# Mutations in a helical minibinder against a bacterial restriction endonuclease subunit S

The binder covered a largely hydrophobic face of the C-terminal helix of a bacterial restriction endonuclease subunit S, together with a neighboring helix, strand and loop. All structures were predicted, and every outcome came from comparing computed interface scores rather than from measurement.

Target sequence: MSSIKTTEWKVFYLKDLFLPIRGKRLTINDRKKGNIPFITAGENNNGVSDYIDNDVIIYKDKITIDMFCNCFYQPYNFACDDNIIVLDEIDITKNISPFVKLFIVSIISQDKYRFEYGRQYRIKNFNTHQIKLPSTKHGIPDWKFMEDYIKSLKNQIQSLYKNSLETINLTINS

Starting 76-residue binder: MKKKRKDKKERRKKLRKKYRKQPKKLVKKVKKALKKLEKIIKSGTLDFEETRKLIRKLESLLSELEELKEILKILR

Modelled complex:
Amino acid sequence: MSSIKTTEWKVFYLKDLFLPIRGKRLTINDRKKGNIPFITAGENNNGVSDYIDNDVIIYKDKITIDMFCNCFYQPYNFACDDNIIVLDEIDITKNISPFVKLFIVSIISQDKYRFEYGRQYRIKNFNTHQIKLPSTKHGIPDWKFMEDYIKSLKNQIQSLYKNSLETINLTINS
Amino acid sequence: MKKKRKDKKERRKKLRKKYRKQPKKLVKKVKKALKKLEKIIKSGTLDFEETRKLIRKLESLLSELEELKEILKILR
Repeated sequence: MSSIKTTEWKVFYLKDLFLPIRGKRLTINDRKKGNIPFITAGENNNGVSDYIDNDVIIYKDKITIDMFCNCFYQPYNFACDDNIIVLDEIDITKNISPFVKLFIVSIISQDKYRFEYGRQYRIKNFNTHQIKLPSTKHGIPDWKFMEDYIKSLKNQIQSLYKNSLETINLTINS
Repeated sequence: MKKKRKDKKERRKKLRKKYRKQPKKLVKKVKKALKKLEKIIKSGTLDFEETRKLIRKLESLLSELEELKEILKILR
């Protein structure tokens, strides 16, 4: 993927792009089994540790950051524990696509190394968190560049996956 | 003269024996890389550098496998 480098990268505060919403505690003993993914802190399974049916606040299609700075795009309806920050869209981000959200997730995730062993990611960290994003000539995030980049990468992956399976088949069958 | 012809044939047999198992090794590596790529596709997160490295590795493995198939065809 040789990208066209026509866009400049600039620093943005996360707080200028999203509003942070802290989840609400729901202990394992209080959880009712159901179909709603429940997000807790951890690297595995996109942060999904349970499926619940509790009458709690439900979020839809949001980015989550846990206390270890594990960052995920949650492309469904979900609930989350109190050590999860949900990134709520504001005017500048209200129309960003799932592809742009995944790009932003990838950038935020590059900072995970700062939060190992007893150093937790909390609202205060969110309030000072800076990320570099592709920028337009007007100094705002270049949503189109981010979307095209992710689409192009996913298309490349899909094509490569198909070619690999075909090559394996031809090798095995000759 | 005849000695040289016989040595050439013997060398071909040695090379063919050396390379006959290598396609299976490469297929294993390709399958391992595909499993990693599948996890990346299903995940709600993405490491750009890790993904690019994996793509390049898989492309290299496929190219190596194609090259090896041509060598074995010539040594037939």

The binder's two helices lay along the target between Tyr149 and Thr171. Its connecting loop, including Gly44, Thr45 and Leu46, reached target Asn46, Cys71 to Tyr73, and the helix bearing Ser106. Below, residues belong to the binder unless assigned to the target.

## Round 1: p.Val27Met/p.Gly44Val/p.Leu62Ser

This variant was far inferior to the starting design by the score and could not be placed reliably. Val27 had contacted target Ile168 and Thr171, Leu62 target Ser164 and Thr167, and the Gly44 backbone had hydrogen-bonded to target Asn46 and Tyr73. Valine may have distorted the loop, although no mutation was tested alone.

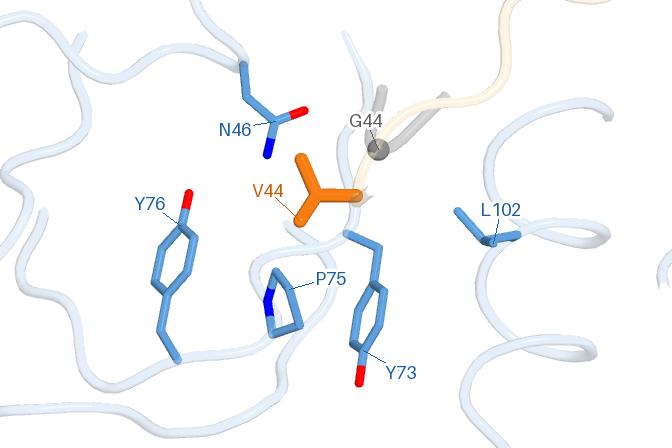
The site of p.Gly44Val near target Asn46 and Tyr73, with the old residue gray, the new orange and target residues blue. The close-ups each come from a single predicted structure, whose polar contacts are dashed; only those that persist from model to model count as bonds in the text.

## Round 2: p.Leu34Phe/p.Thr45Leu/p.Glu59Leu

Predicted binding was greatly reduced, leaving the binder's position uncertain. Leu34 had rested on target Tyr161 and Ser164, and Glu59 on target Leu160. Thr45 had hydrogen-bonded to target Ser109 and the Cys71 backbone, in a space possibly too small for leucine.

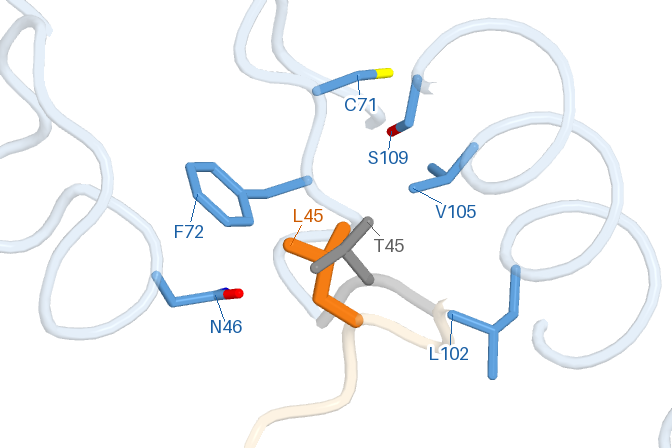
The p.Thr45Leu mutation, overlaid on the earlier pose, with target Cys71, Phe72 and Ser109.

## Round 3: p.Val27Asn/p.Phe48Leu/p.Glu59Phe

The calculation strongly disfavored these mutations and gave no dependable complex. Phe48, early in the second helix, had nestled among target Phe103, Ser106, Tyr149 and Ile150. Leucine probably filled this pocket less fully, while polar Asn27 may have suited target Ile168 poorly.

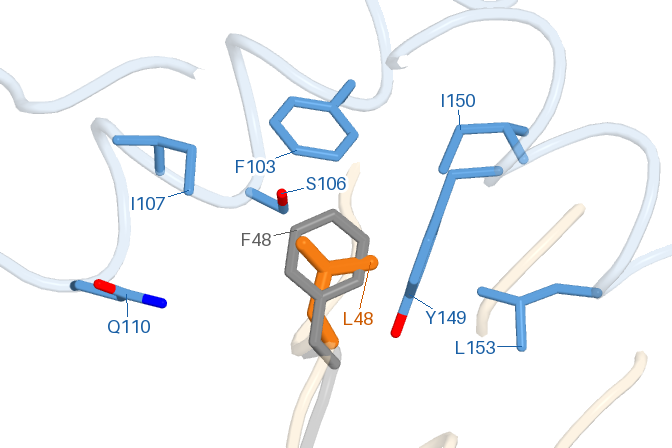
The p.Phe48Leu mutation among target Phe103, Ser106, Tyr149 and Ile150.

## Round 4: p.Thr45Trp/p.Leu46Met/p.Leu58Trp

By the model, this design was much less likely to bind, and its contacts could not be trusted. Thr45 had lain against target Phe72, Leu46 against target Leu102 and Leu58 against target Leu160. Either tryptophan could have been too bulky.

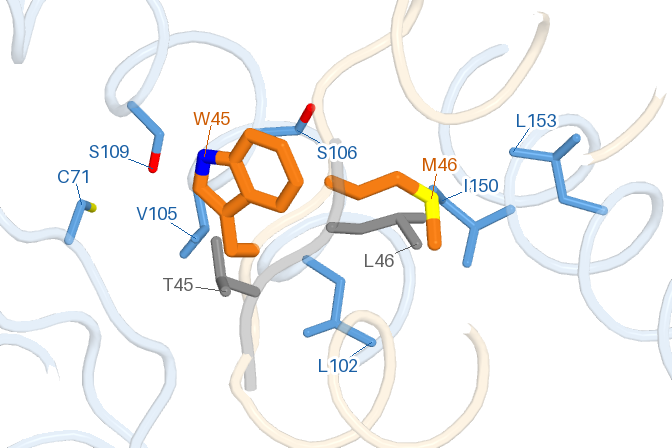
The p.Thr45Trp/p.Leu46Met pair with target Cys71, Leu102 and Ser109.

## Round 5: p.Gly44Ala/p.Leu62Ala/p.Leu65Ile

These mutations were expected to hurt severely, and no clear binding mode emerged. Leu62 and Leu65 had both covered target Thr167. Lost hydrophobic bulk at position 62, or a loop intolerant of even a methyl group at 44, might explain the result. The starting design remained the current lead.

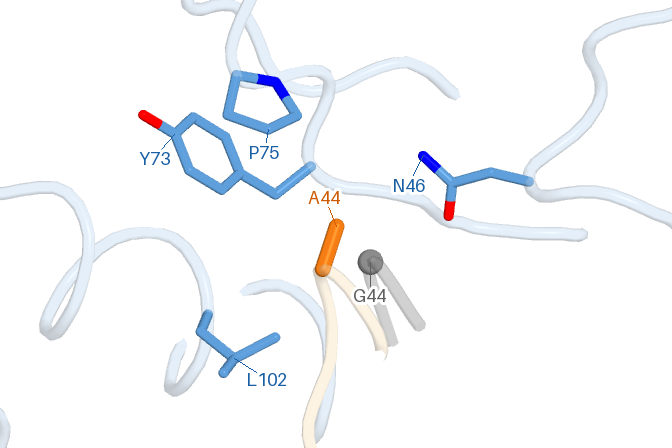
The p.Gly44Ala mutation, superimposed on the earlier pose, beside target Asn46 and Tyr73.

## Round 6: p.Arg52Tyr/p.Glu59Asp/p.Leu62Met

Predicted binding was essentially unchanged, and the current lead was kept. Tyr52 preserved the hydrogen bond to target Tyr149 and reached target Leu153, while Met62 retained leucine's contacts. The shorter Asp59 only grazed target Leu160, so small gains and losses may have canceled.

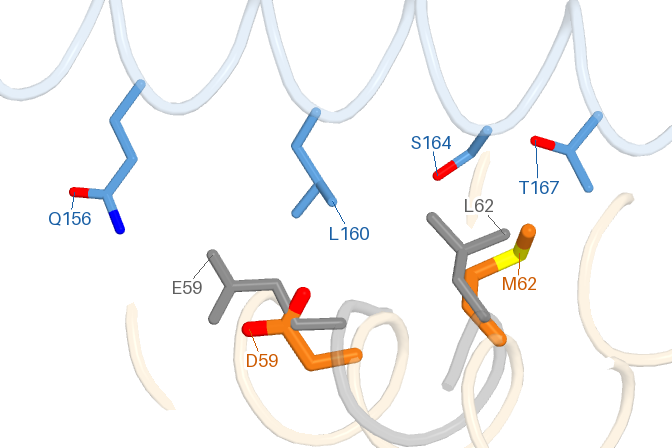
The p.Glu59Asp/p.Leu62Met pair with target Leu160, Ser164 and Thr167.

## Round 7: p.Ile41Leu/p.Leu62Ile/p.Glu66Lys

Superior by the score, this variant became the current lead. Leu41, late in the first helix, kept target Ile157 and added target Gln158. Ile62 held its predecessor's contacts, and Lys66 leaned on target Thr167, whereas glutamate had lacked a stable partner. Broader packing along the target helix plausibly accounted for the joint gain.

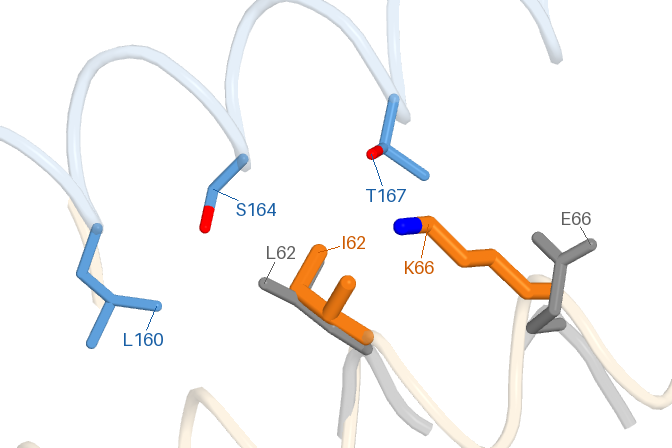
The p.Leu62Ile/p.Glu66Lys pair with target Leu160, Ser164 and Thr167.

## Round 8: p.Leu37Ile/p.Leu58Tyr/p.Lys69Arg

Relative to the new lead, predicted binding was sharply reduced. Yet Ile37 added target Tyr161, Tyr58 gained a hydrogen bond to target Ser164, and Arg69 settled onto target Leu170 and Thr171. Ile62 lost target Thr167, perhaps displaced by the larger ring at 58, but the contacts did not explain so large a decline.

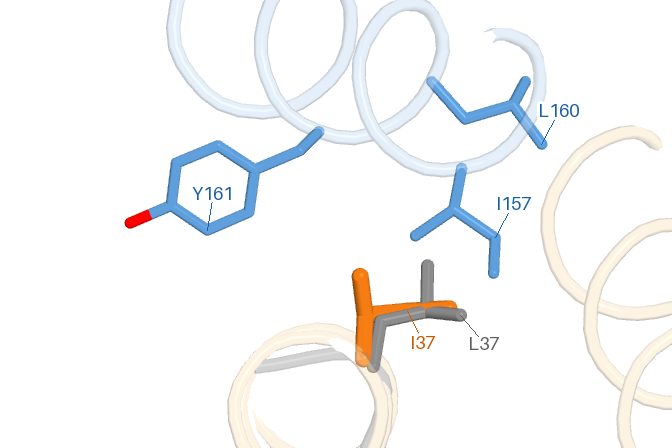
The p.Leu37Ile mutation beside target Ile157, Leu160 and Tyr161.

## Round 9: p.Pro23Gln/p.Leu34Tyr/p.Phe48His

This combination was heavily disfavored by the calculation. His48 hydrogen-bonded to target Ser106 and Tyr149 but gave up target Phe103 and Ile150, suggesting that polar bonds could not replace hydrophobic burial. Tyr34 shifted from target Ser164 and Leu165 toward target Ile157, Gln23 had no lasting contact, and Val30 and Lys31 left target Ile168.

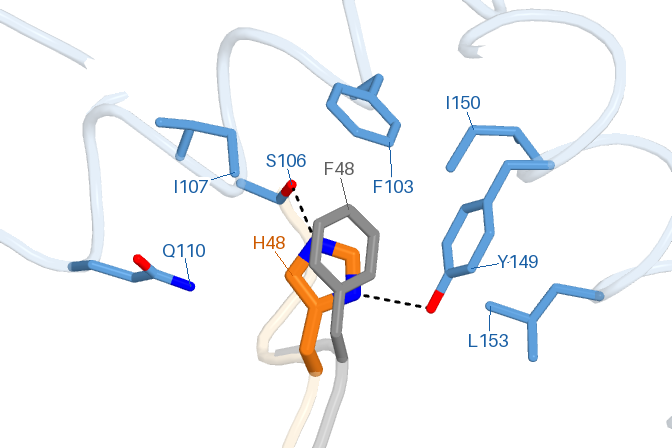
The p.Phe48His mutation among target Phe103, Ser106, Tyr149 and Ile150.

## Round 10: p.Glu38Met/p.Thr45Ile/p.Arg52Trp

By the score, the variant was inferior to the current lead. Met38 engaged target Tyr161, and Trp52 spread over target Ser2, Leu153 and Gln156. However, Ile45 left target Cys71, Phe72 and Ser109 for target Leu153, and Gly44 lost its backbone hydrogen bonds. The loop's displacement probably outweighed the added packing.

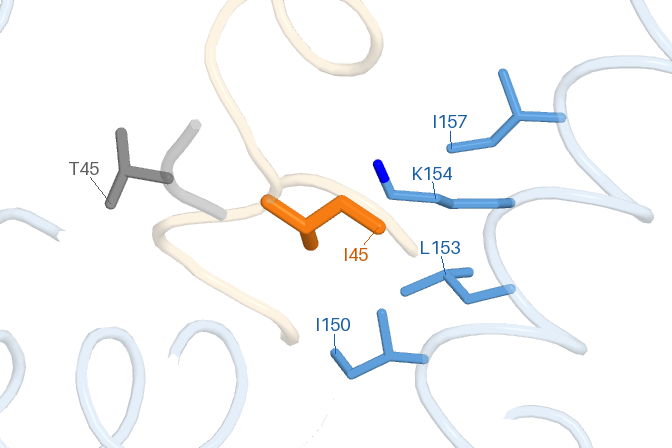
The p.Thr45Ile mutation near target Leu153 and Ile157, with the old binder overlaid on the new pose.

## Round 11: p.Leu34Met/p.Leu46Ile/p.Lys69Ile

Predicted binding was improved, and all three mutations entered the current lead. Met34 retained target Tyr161, Ser164 and Leu165. Ile46 added target Leu153 while keeping its backbone bond to target Ser106. Ile69 covered target Leu170 and Thr171, which lysine had only brushed, and Lys66 gained a hydrogen bond to target Asn163. Extra hydrophobic contact at both ends of the interface may have contributed.

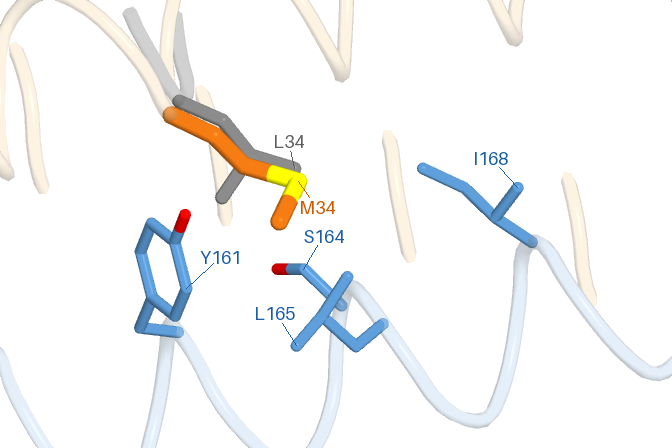
The p.Leu34Met mutation with target Tyr161, Ser164 and Leu165.

## Round 12: p.Leu41Ile/p.Ser43Asn/p.Leu65Val

The model rated this design less likely to bind. Restoring Ile41 kept target Ile157 but surrendered target Lys154 and Gln158, and the shorter Val65 lost target Thr171. Asn43 stayed as peripheral as serine. Leucine's reach thus appeared useful at one or both helical positions.

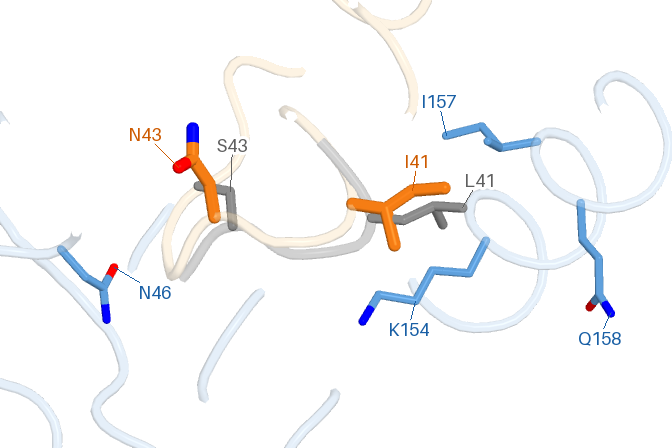
The p.Leu41Ile/p.Ser43Asn pair with target Asn46, Lys154, Ile157 and Gln158.

## Round 13: p.Pro23Thr/p.Val30Gly/p.Leu37Glu

Together, these mutations were expected to hurt greatly. Thr23 reached target Thr171, but Gly30 nearly lost target Ile168 and may have destabilized the first helix. Glu37 hydrogen-bonded to the backbone of target Tyr161, yet placed a charge against nonpolar target Ile157, presumably at a desolvation cost.

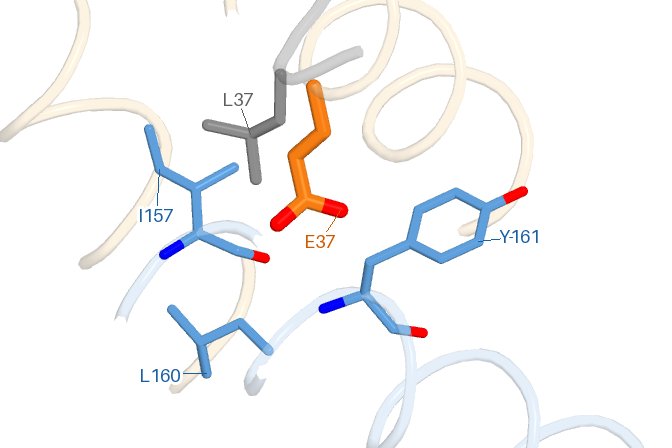
The p.Leu37Glu mutation beside target Ile157, Leu160 and Tyr161.

## Round 14: p.Ile62Tyr/p.Lys66Gln/p.Ile69Tyr

The calculation showed no clear preference, so the current lead stood. Tyr62 extended to target Asn163, whereas Gln66 lost lysine's hydrogen bond to that residue. Tyr69 kept target Leu170 but not target Thr171. This end of the second helix seemed to accommodate aromatic rings.

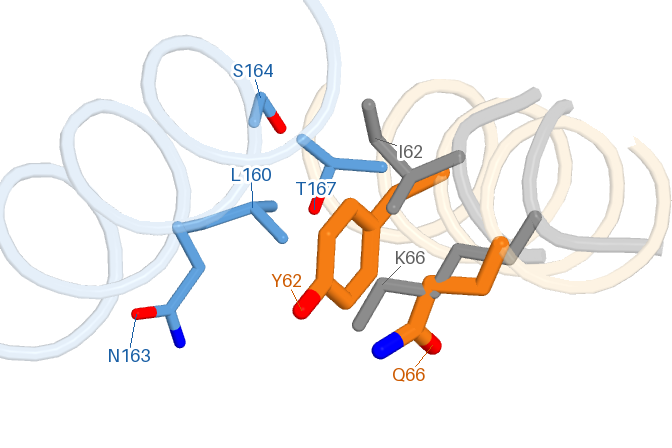
The p.Ile62Tyr/p.Lys66Gln pair with target Asn163, Ser164 and Thr167.

## Round 15: p.Phe48Val/p.Glu59Ile/p.Ile62Ser

This set reduced predicted binding. Val48 retained only target Tyr149 from the phenylalanine pocket, and the adjacent loop lost hydrogen bonds to target Ser106 and Ser109. Ile59 stayed on target Leu160, while Ser62 traded its packing for a hydrogen bond to target Ser164. An underfilled pocket was a likely, though not isolated, cause.

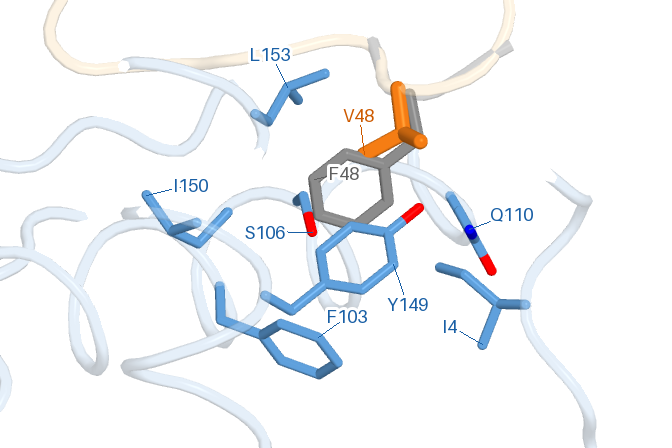
The p.Phe48Val mutation among target Phe103, Tyr149, Ile150 and Leu153.

## Round 16: p.Pro23Glu/p.Arg52Glu/p.Leu68Val

The calculation favored this variant, which became the current lead. Glu23 lay against target Thr171, which proline had scarcely reached. Glu52 hydrogen-bonded to target Tyr149, whereas Arg52 had by then lost persistent contact; a carboxylate is a good acceptor for a tyrosine hydroxyl. Position 68 remained off the interface, so the glutamates were the more plausible contributors.

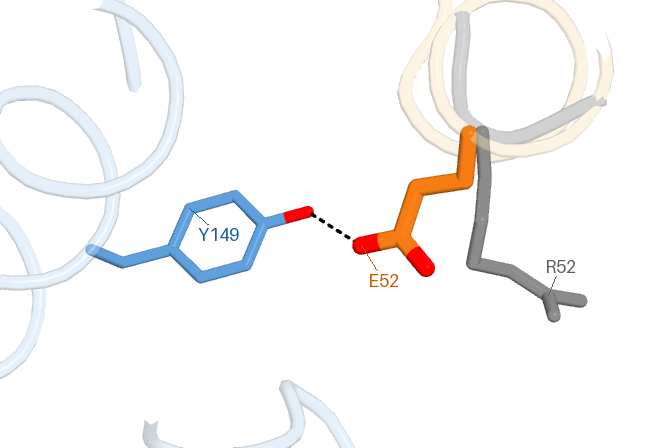
The p.Arg52Glu mutation beside target Tyr149.

## Round 17: p.Leu37Ile/p.Glu52Trp/p.Ile69Thr

The design was comparable by the score and was not adopted. Trp52 maintained a hydrogen bond to target Tyr149 and added packing with target Leu153 and Gln156. Ile37 exchanged target Ile157 for target Tyr161, and Thr69 largely withdrew from target Thr171, possibly offsetting that addition.

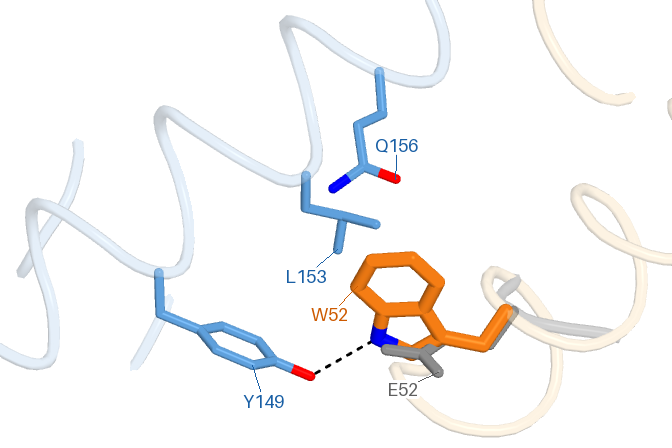
The p.Glu52Trp mutation with target Tyr149, Leu153 and Gln156.

## Round 18: p.Glu23Met/p.Leu37Ala/p.Thr45Ala

Predicted binding was about the same, leaving the current lead in place. Met23 added target Ser174, and Ala37 only skimmed target Ile157, while neighboring Glu38 engaged target Tyr161. Ala45 stayed on target Phe72 without bonding to target Ser109, suggesting that small size mattered more there than the hydroxyl.

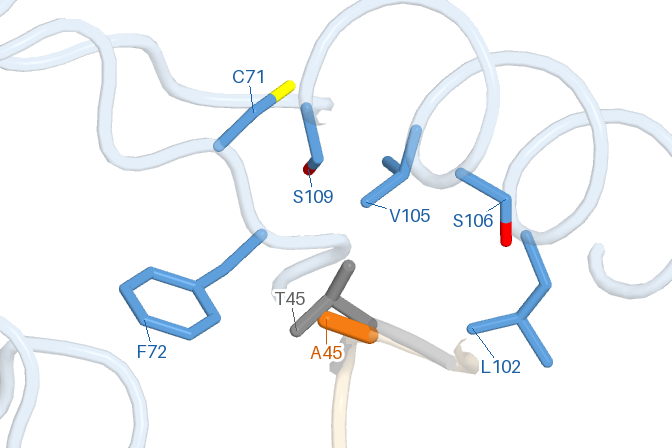
The p.Thr45Ala mutation with target Cys71, Phe72 and Ser109.

## The final design and the target's preferences

The best design came from round 16 and also carried the mutations of rounds 7 and 11. It was far superior to the start by the score, with a confidently predicted interface.

Final sequence: MKKKRKDKKERRKKLRKKYRKQEKKLVKKVKKAMKKLEKILKSGTIDFEETEKLIRKLESLISELKEVIEILKILR

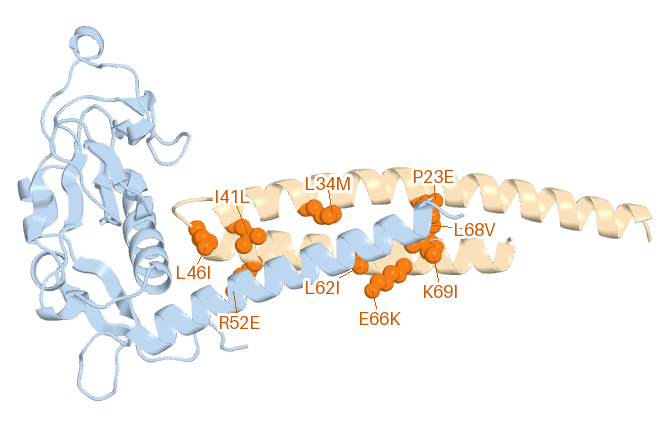
The final complex, with the target pale blue, the binder pale orange and side chains differing from the start as orange spheres.

The predictions favored phenylalanine at 48, in the pocket formed by target Phe103, Tyr149 and Ile150, beside a compact loop with glycine at 44, a small residue at 45 and an aliphatic one at 46. Along the target's long helix, they favored a nonpolar stripe of Val27, Val30, Met34, Leu41, Ile55, Leu58, Ile62, Leu65 and Ile69. At its margins, the best design had Glu23 against target Thr171, with Glu52 and Lys66 hydrogen-bonding to target Tyr149 and Asn163, respectively. Positions 52 and 62 tolerated several large side chains.

Disfavored designs replaced Gly44 or Phe48, enlarged position 45, put aromatic rings at 34 or 58, charged position 37, or shrank positions 30, 62 or 65. Because mutations always came in groups, these preferences remained inferences, but added contacts did not rescue predicted binding once the loop was dislodged or the phenylalanine pocket was poorly filled.